Redesigning a nanobody against a Thermokryptus DNA polymerase

The surface covered by this nanobody was a mostly helical patch of hydrophobic side chains and threonines, bordered by charged residues. It belonged to a DNA-directed DNA polymerase from Candidatus Thermokryptus mobilis, possibly to a single domain. All structures and outcomes here were computed, and none was measured in an assay.

Target sequence: MILTMLTRYFTMLWKLYELKKVESDPKKLANSLQISQYHIKEYLYHLSKFKEAEIKNAFKYLIEADELIKTSPVDEKVVLSQMIYKIIAGGV

Starting nanobody: QVQLQESGGGLVQAGGSLRLSCAASRSLSRVLFLNWYRQPPGMQRELVATIVIFGLTDYADSVKGRFTISRDRARNTVYLQMNSLKPEDTGVYYCNANLYSEPGGGIYDYWGQGTQVTVSS

In silico complex, binder last:
């Protein structure tokens, strides 16, 4: 499901962002994140395309959508679509 | 701060069941992930089950159909129901939570101390 993929993607980017502050060895980074050596290089490349604020905004939009769905009689499909748009199109 | 406390581990024969609990010291809000990991003897820690934002769940292939992760918000507790246990499921099981933090907008990563699960043949 695209929602799980988006959440894992940005969570992985953030975890990598934080780990890089204290670890520079890609092998150790990959082990800490429990991913392959080939995938860590891909994540490092993707991380280089984002500012800290953009990653944080993605989480903000995820959490805001979750809270709105839980607390309001809203169309979940519309809320999630707008959230995805904000993360993918508006955040770049 | 959140403290996570696992319980429910123990010794069980193959084919048996256990239910692990992870009690949080306070209500968990703004959850991105609630995870169960396990570390088999002499091996790396591995993700077993997860509850993702919006209530979605996911499992490692090795446990699909046998394990179920769930959450009781009123009790501030995350569960792992483990059925049809195998000796390969032996290890220390850790509870983990990734929460979005409003001050600063970061992610907080909390871990429990682990509970031992031993499955005898």
């Amino acid at each position: 499901m695209i929602l799980t993929m988006l959440t894992r993607y940005f969570t992985m980017l953030w975890k990598l962002y934080e780990l890089k502050k204290v670890e520079s060895d890609p092998k150790k980074l990959a082990n800490s994140l429990q991913i392959s050596q080939y995938h860590i290089k891909e994540y490092l490349y993707h991380l280089s395309k984002f500012k800290e604020a953009e990653i944080k905004n993605a989480f903000k939009y995820l959490i805001e959508a979750d809270e709105l769905i839980k607390t309001s009689p809203v169309d979940e499909k519309v809320v999630l679509s707008q959230m995805i748009y904000k993360i993918i199109a508006g955040g770049v | 701060q959140v403290q996570l406390q696992e319980s429910g581990g123990g010794l069980v024969q193959a084919g048996g069941s256990l239910r692990l609990s992870c009690a949080a010291s306070r209500s968990l809000s703004r959850v991105l992930f609630l995870n169960w990991y396990r570390q088999p003897p002499g091996m790396q820690r591995e993700l077993v089950a997860t509850i993702v934002i919006f209530g979605l769940t996911d499992y490692a292939d090795s446990v699909k159909g046998r394990f179920t992760i769930s959450r009781d918000r009123a009790r501030n507790t995350v569960y792992l129901q483990m059925n049809s246990l195998k000796p390969e499921d032996t290890g220390v099981y850790y509870c983990n939570a990734n929460l979005y933090s409003e001050p600063g907008g970061g992610i907080y990563d909390y871990w429990g101390q682990g509970t031992q699960v031993t499955v005898s043949s």

Numbering runs sequentially along each chain rather than following an antibody scheme. Each round made substitutions in the binder and compared the result with the parent, meaning the best design up to then.

Round 1 put asparagine in place of Arg30, valine in place of Ile53, leucine in place of Tyr100 and valine in place of Ile107. The predicted result was a large setback. All four original residues, spread over the three CDRs, had touched the target, around Phe59 and Ile63. The variant could not be placed reliably, and no single substitution could be blamed.

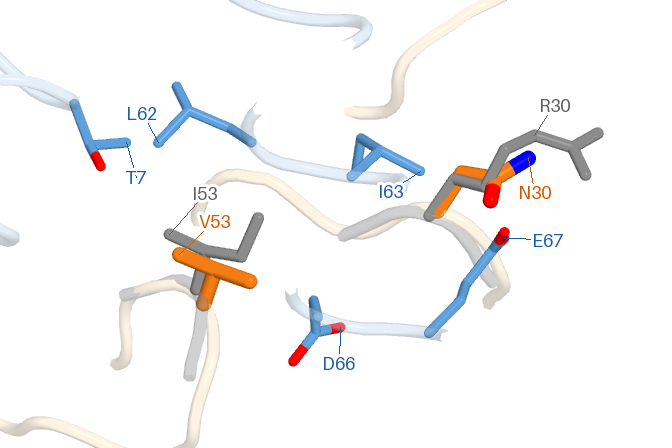
Valine in place of Ile53 and asparagine in place of Arg30, overlaid on the parent's pose near target Leu62, Ile63 and Asp66, with old side chains gray, new ones orange and target residues blue. Here and below, any dashes link polar atoms that lie close in one sampled model; some don't hold up in repeat predictions, and the text doesn't count them.

Round 2 put serine in place of Val52, asparagine in place of Leu56, leucine in place of Tyr100 and valine in place of Ile107. Predicted binding came out far better, and this became the parent. In CDR2, nonpolar contacts with target Leu3, Thr4 and Thr7 gave way to hydrogen bonds from Ser52 and Asn56 to Thr4, whose hydroxyl suits small polar partners. In CDR3, Leu100 kept target Phe59 but left Ile63, while Val107 left Thr11, stayed against Trp14 and Phe59, and gained a backbone hydrogen bond to Trp14. Binder Asp109 also formed a salt bridge with target Lys15. The credit belonged to the set as a whole.

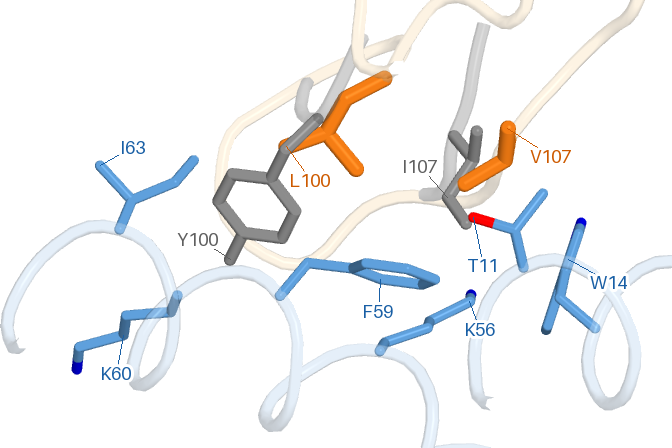
Valine in place of Ile107 and leucine in place of Tyr100, near target Trp14, Phe59 and Ile63.

Round 3 tried alanine in place of Phe54. Modelled binding was much worse than the parent's. This CDR2 ring had rested against target Leu3, Thr4, Leu62 and Asp66. A methyl group probably could not fill that space, and no dependable pose emerged.

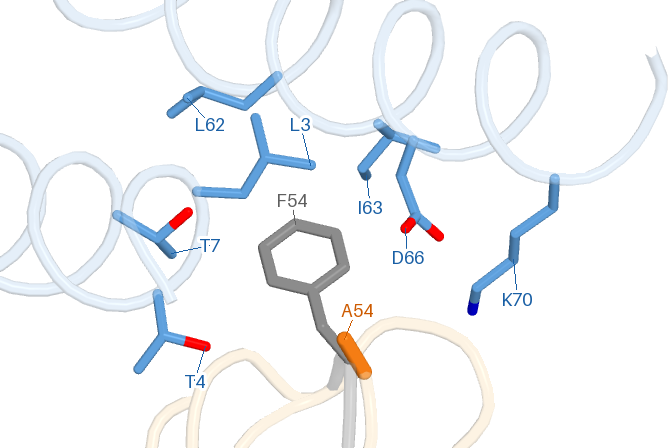
Alanine in place of Phe54, overlaid on the parent's pose near target Leu3, Thr4, Leu62 and Asp66.

Round 4 combined tyrosine in place of Ser52, proline in place of Asn56, tryptophan in place of Leu100 and aspartate in place of Gly106. The complex was predicted to be about as tight as before, so the parent stayed. The binder shifted and lost the hydrogen bonds from positions 52 and 56 to target Thr4. In exchange, Tyr52 met target Thr7, Arg8 and Thr11, Trp100 spread from Phe59 onto Lys56, Lys60 and Ile63, and Asp106 paired with Lys56. Gains and losses may have cancelled.

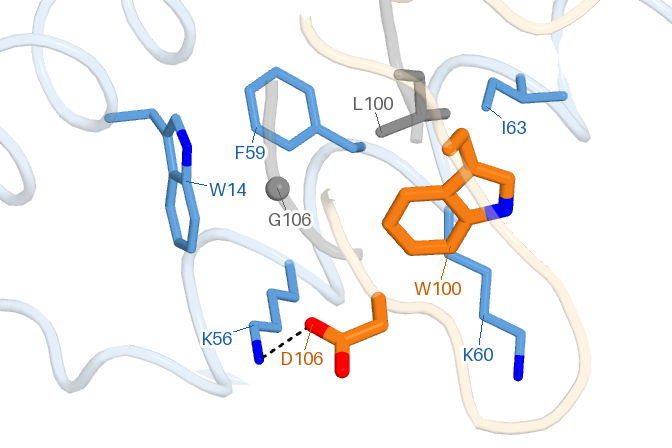
Tryptophan in place of Leu100 and aspartate in place of Gly106, near target Lys56, Phe59 and Ile63.

With valine in place of Phe33, the round 5 design ranked far below the parent in predicted binding. The CDR1 ring had lain across target Thr4, Thr7 and Arg8. A short, branched side chain probably could not span them, and the model found no convincing pose.

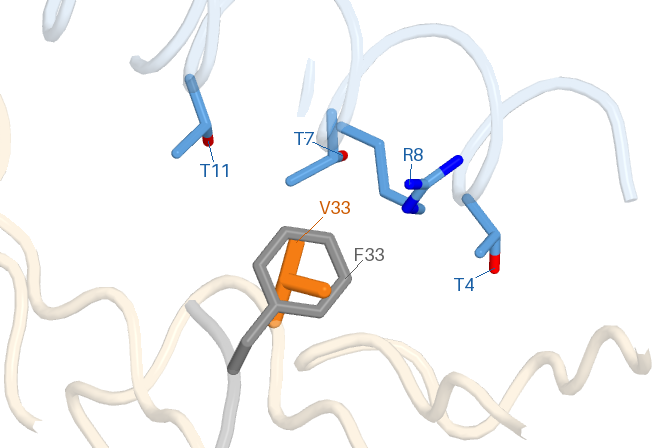
Valine in place of Phe33, near target Thr4, Thr7 and Arg8.

Round 6 put aspartate in place of Thr50. The modelled complex suggested tighter binding, and the substitution was carried forward. The CDR2 threonine had only grazed target Arg8, whereas the aspartate formed a salt bridge with it, giving the positive guanidinium group a complementary charge.

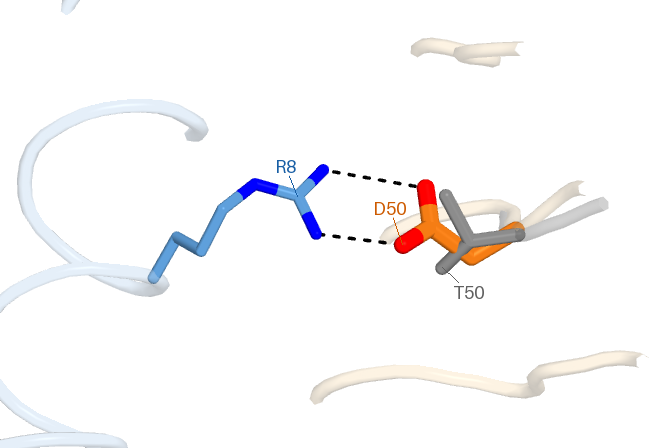
Aspartate in place of Thr50, beside target Arg8.

Round 7 brought tyrosine in place of Phe33, glycine in place of Ser52, isoleucine in place of Phe54 and methionine in place of Leu100. The prediction was a major setback. Both phenylalanines around target Thr4, a hydrogen bond to it and a contact with Phe59 were altered together. Without a reliable pose, their effects could not be separated.

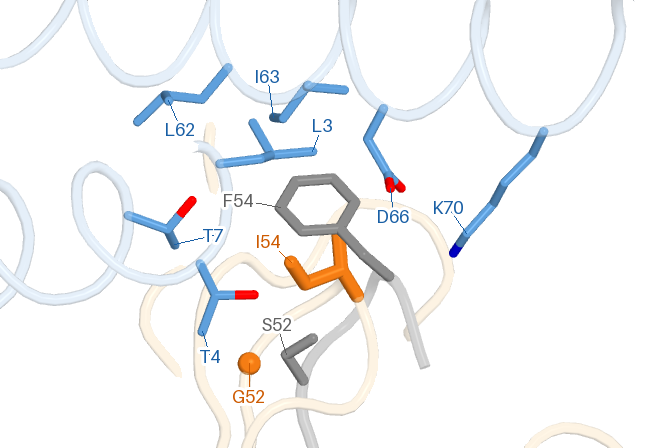
Isoleucine in place of Phe54 and glycine in place of Ser52, near target Leu3, Thr4 and Leu62.

Round 8 used tyrosine in place of Asn56, arginine in place of Asn98, serine in place of Gly105 and aspartate in place of Val107. Against the parent, it was computed to be far worse. No trustworthy pose remained. Plausible costs included losing Asn56's hydrogen bond to target Thr4, bringing arginine near target Lys15, and setting a charge against target Trp14 and Phe59, but none was tested alone.

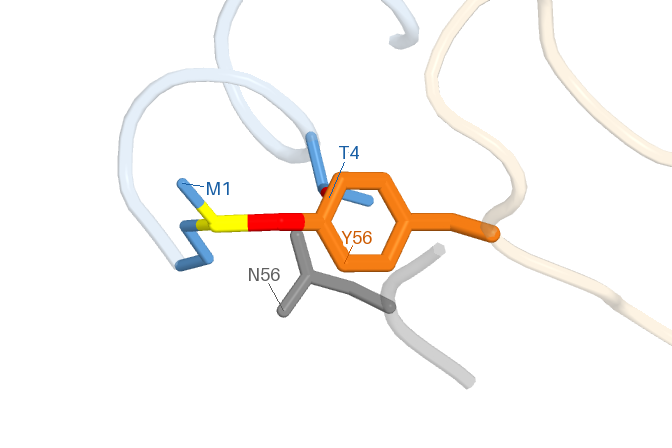
Tyrosine in place of Asn56, near target Met1 and Thr4.

Round 9 tested tyrosine in place of Phe33 by itself. Expected binding fell far short of the parent's. One added hydroxyl left the binder without a credible pose, perhaps because the ring's site along target Thr4, Thr7 and Arg8 had no room or partner for it. This substitution alone could have accounted for round 7.

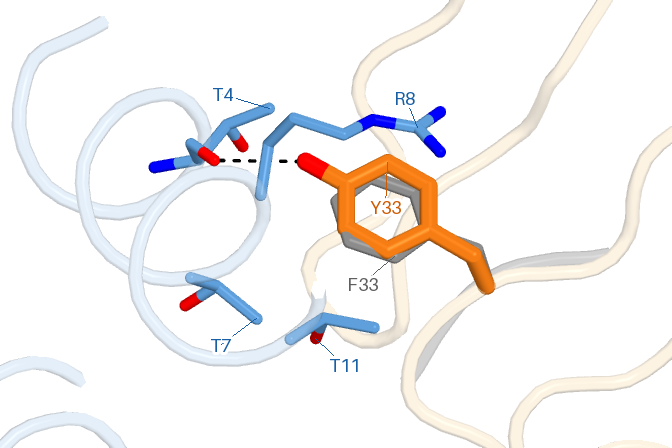
Tyrosine in place of Phe33, near target Thr4, Thr7 and Arg8.

Round 10 put asparagine in place of Asp109. The complex was predicted to be much looser. The CDR3 aspartate had formed a salt bridge with target Lys15, which the similarly sized but neutral amide hardly reached. That pointed to the charge as the useful feature.

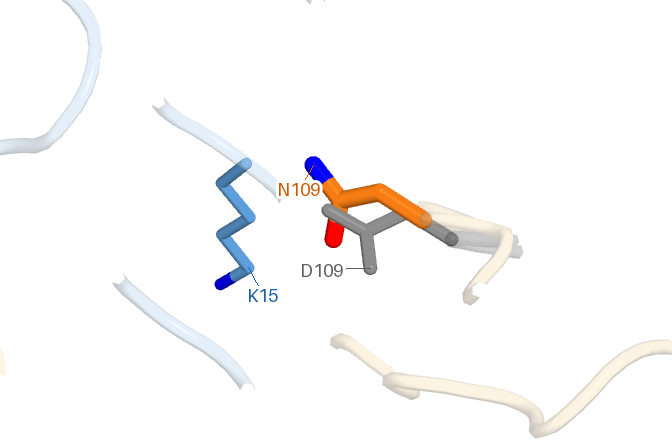
Asparagine in place of Asp109, beside target Lys15.

With aspartate in place of Gly106, now on its own, round 11 ranked far below the parent as a predicted binder. Glycine had only brushed target Trp14 and Lys56, while aspartate lay against the first and made a salt bridge with the second. These added contacts did not explain the loss. The same substitution had been part of round 4's neutral result, so context apparently mattered.

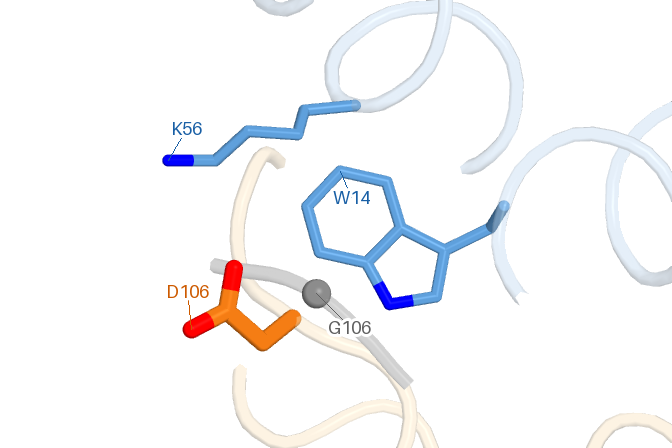
Aspartate in place of Gly106, near target Trp14 and Lys56.

Round 12 tried arginine in place of Phe33. The model suggested greatly weakened binding. It could not settle on a pose, plausibly because the ring's packing was gone and a positive charge had been introduced near target Arg8.

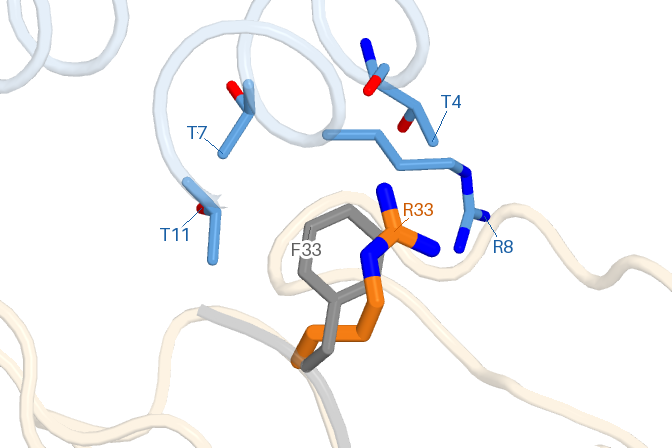
Arginine in place of Phe33, overlaid on the parent's pose near target Thr7 and Arg8.

Round 13 put threonine in place of Gly106. This was a predicted setback. Threonine made fuller contact with target Trp14 than glycine had, but binder Asp109 lost its salt bridge to target Lys15. Together with round 11, this suggested that the parent's loop benefited from glycine's small size or backbone freedom.

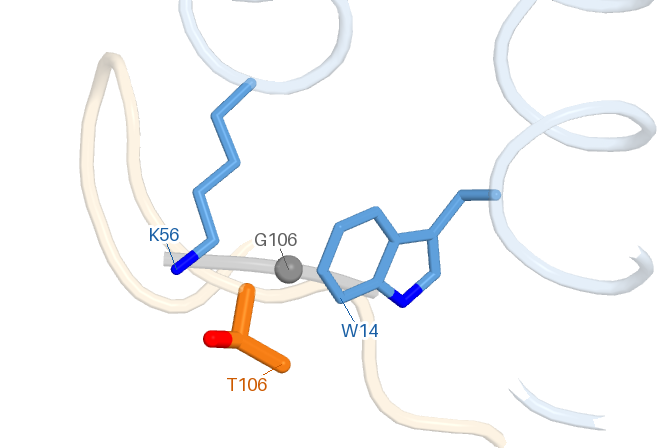
Threonine in place of Gly106, near target Trp14 and Lys56.

Round 14 put asparagine in place of Asp50. Computed binding came out worse. The salt bridge to target Arg8 dwindled to a marginal contact, like the original threonine's, again implicating the negative charge.

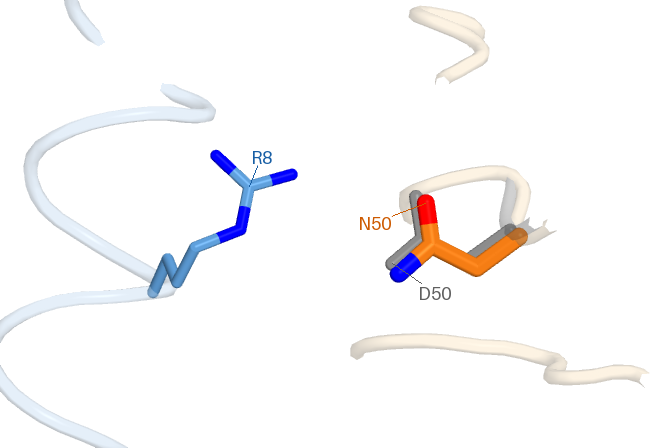
Asparagine in place of Asp50, beside target Arg8.

Round 15 tried glutamine in place of Ser52. Predicted binding was much poorer than the parent's. The longer side chain gave up the hydrogen bond to target Thr4 and met Thr11 instead. The pose moved, taking binder Phe33 from target Thr4 and Thr7 toward Trp14 and Lys15. Tyrosine here had also accompanied a shift in round 4, so a small residue seemed to suit the parent's pose.

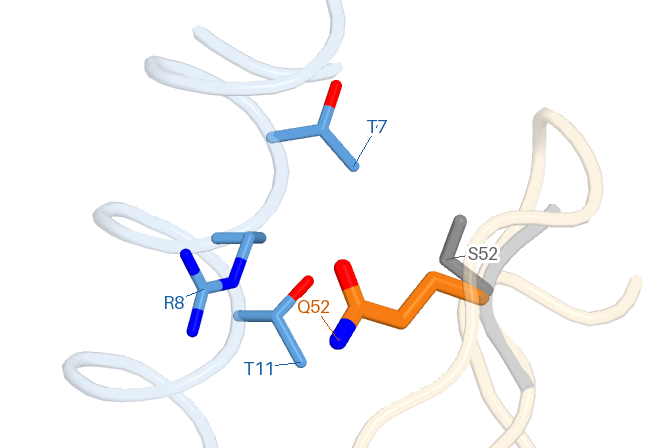
Glutamine in place of Ser52, with the old binder overlaid on the new pose near target Thr7, Arg8 and Thr11.

Round 16 put methionine in place of Phe33. The modelled complex was far looser. Methionine still touched target Thr7 and Arg8 but missed Thr4, as binder Phe54 now did too, and framework Arg45 lost its backbone hydrogen bond to target Gln34. A flexible hydrophobic chain seemed a poor stand-in for the flat ring.

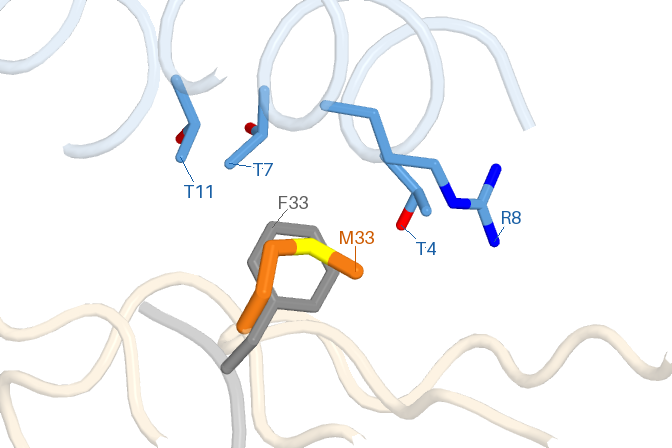
Methionine in place of Phe33, near target Thr4, Thr7 and Arg8.

The best design overall came from round 6, carrying Asp50 plus Ser52, Asn56, Leu100 and Val107 from round 2. It was predicted to bind far better than the starting nanobody, with a confidently modelled interface.

Final nanobody: QVQLQESGGGLVQAGGSLRLSCAASRSLSRVLFLNWYRQPPGMQRELVADISIFGNTDYADSVKGRFTISRDRARNTVYLQMNSLKPEDTGVYYCNANLLSEPGGGVYDYWGQGTQVTVSS

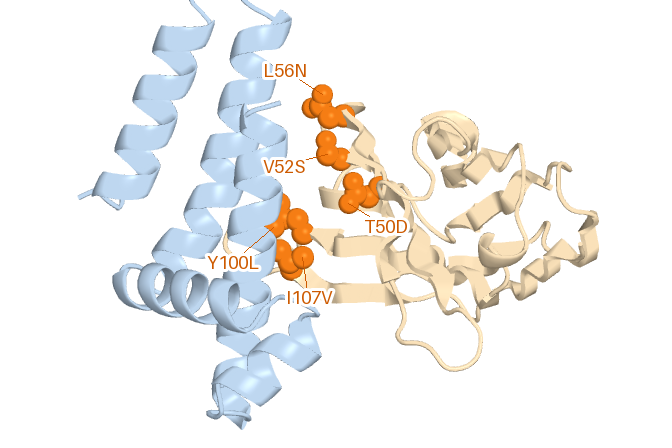
The whole final complex, with the target pale blue, the binder pale orange and side chains that differ from the start as orange spheres.

For this target, the predictions favored phenylalanine at binder position 33, across target Thr4, Thr7 and Arg8, and at 54, against target Leu3 and Leu62. They favored negative charges at binder positions 50 and 109, facing target Arg8 and Lys15. Small polar residues at 52 and 56 for target Thr4, and aliphatic ones at 100 and 107 for target Phe59 and Trp14, were favored as a group. The changes to avoid were replacing Phe33, even with tyrosine, truncating Phe54, neutralizing either aspartate, and enlarging Ser52 or Gly106 in isolation, even where a new salt bridge was on offer.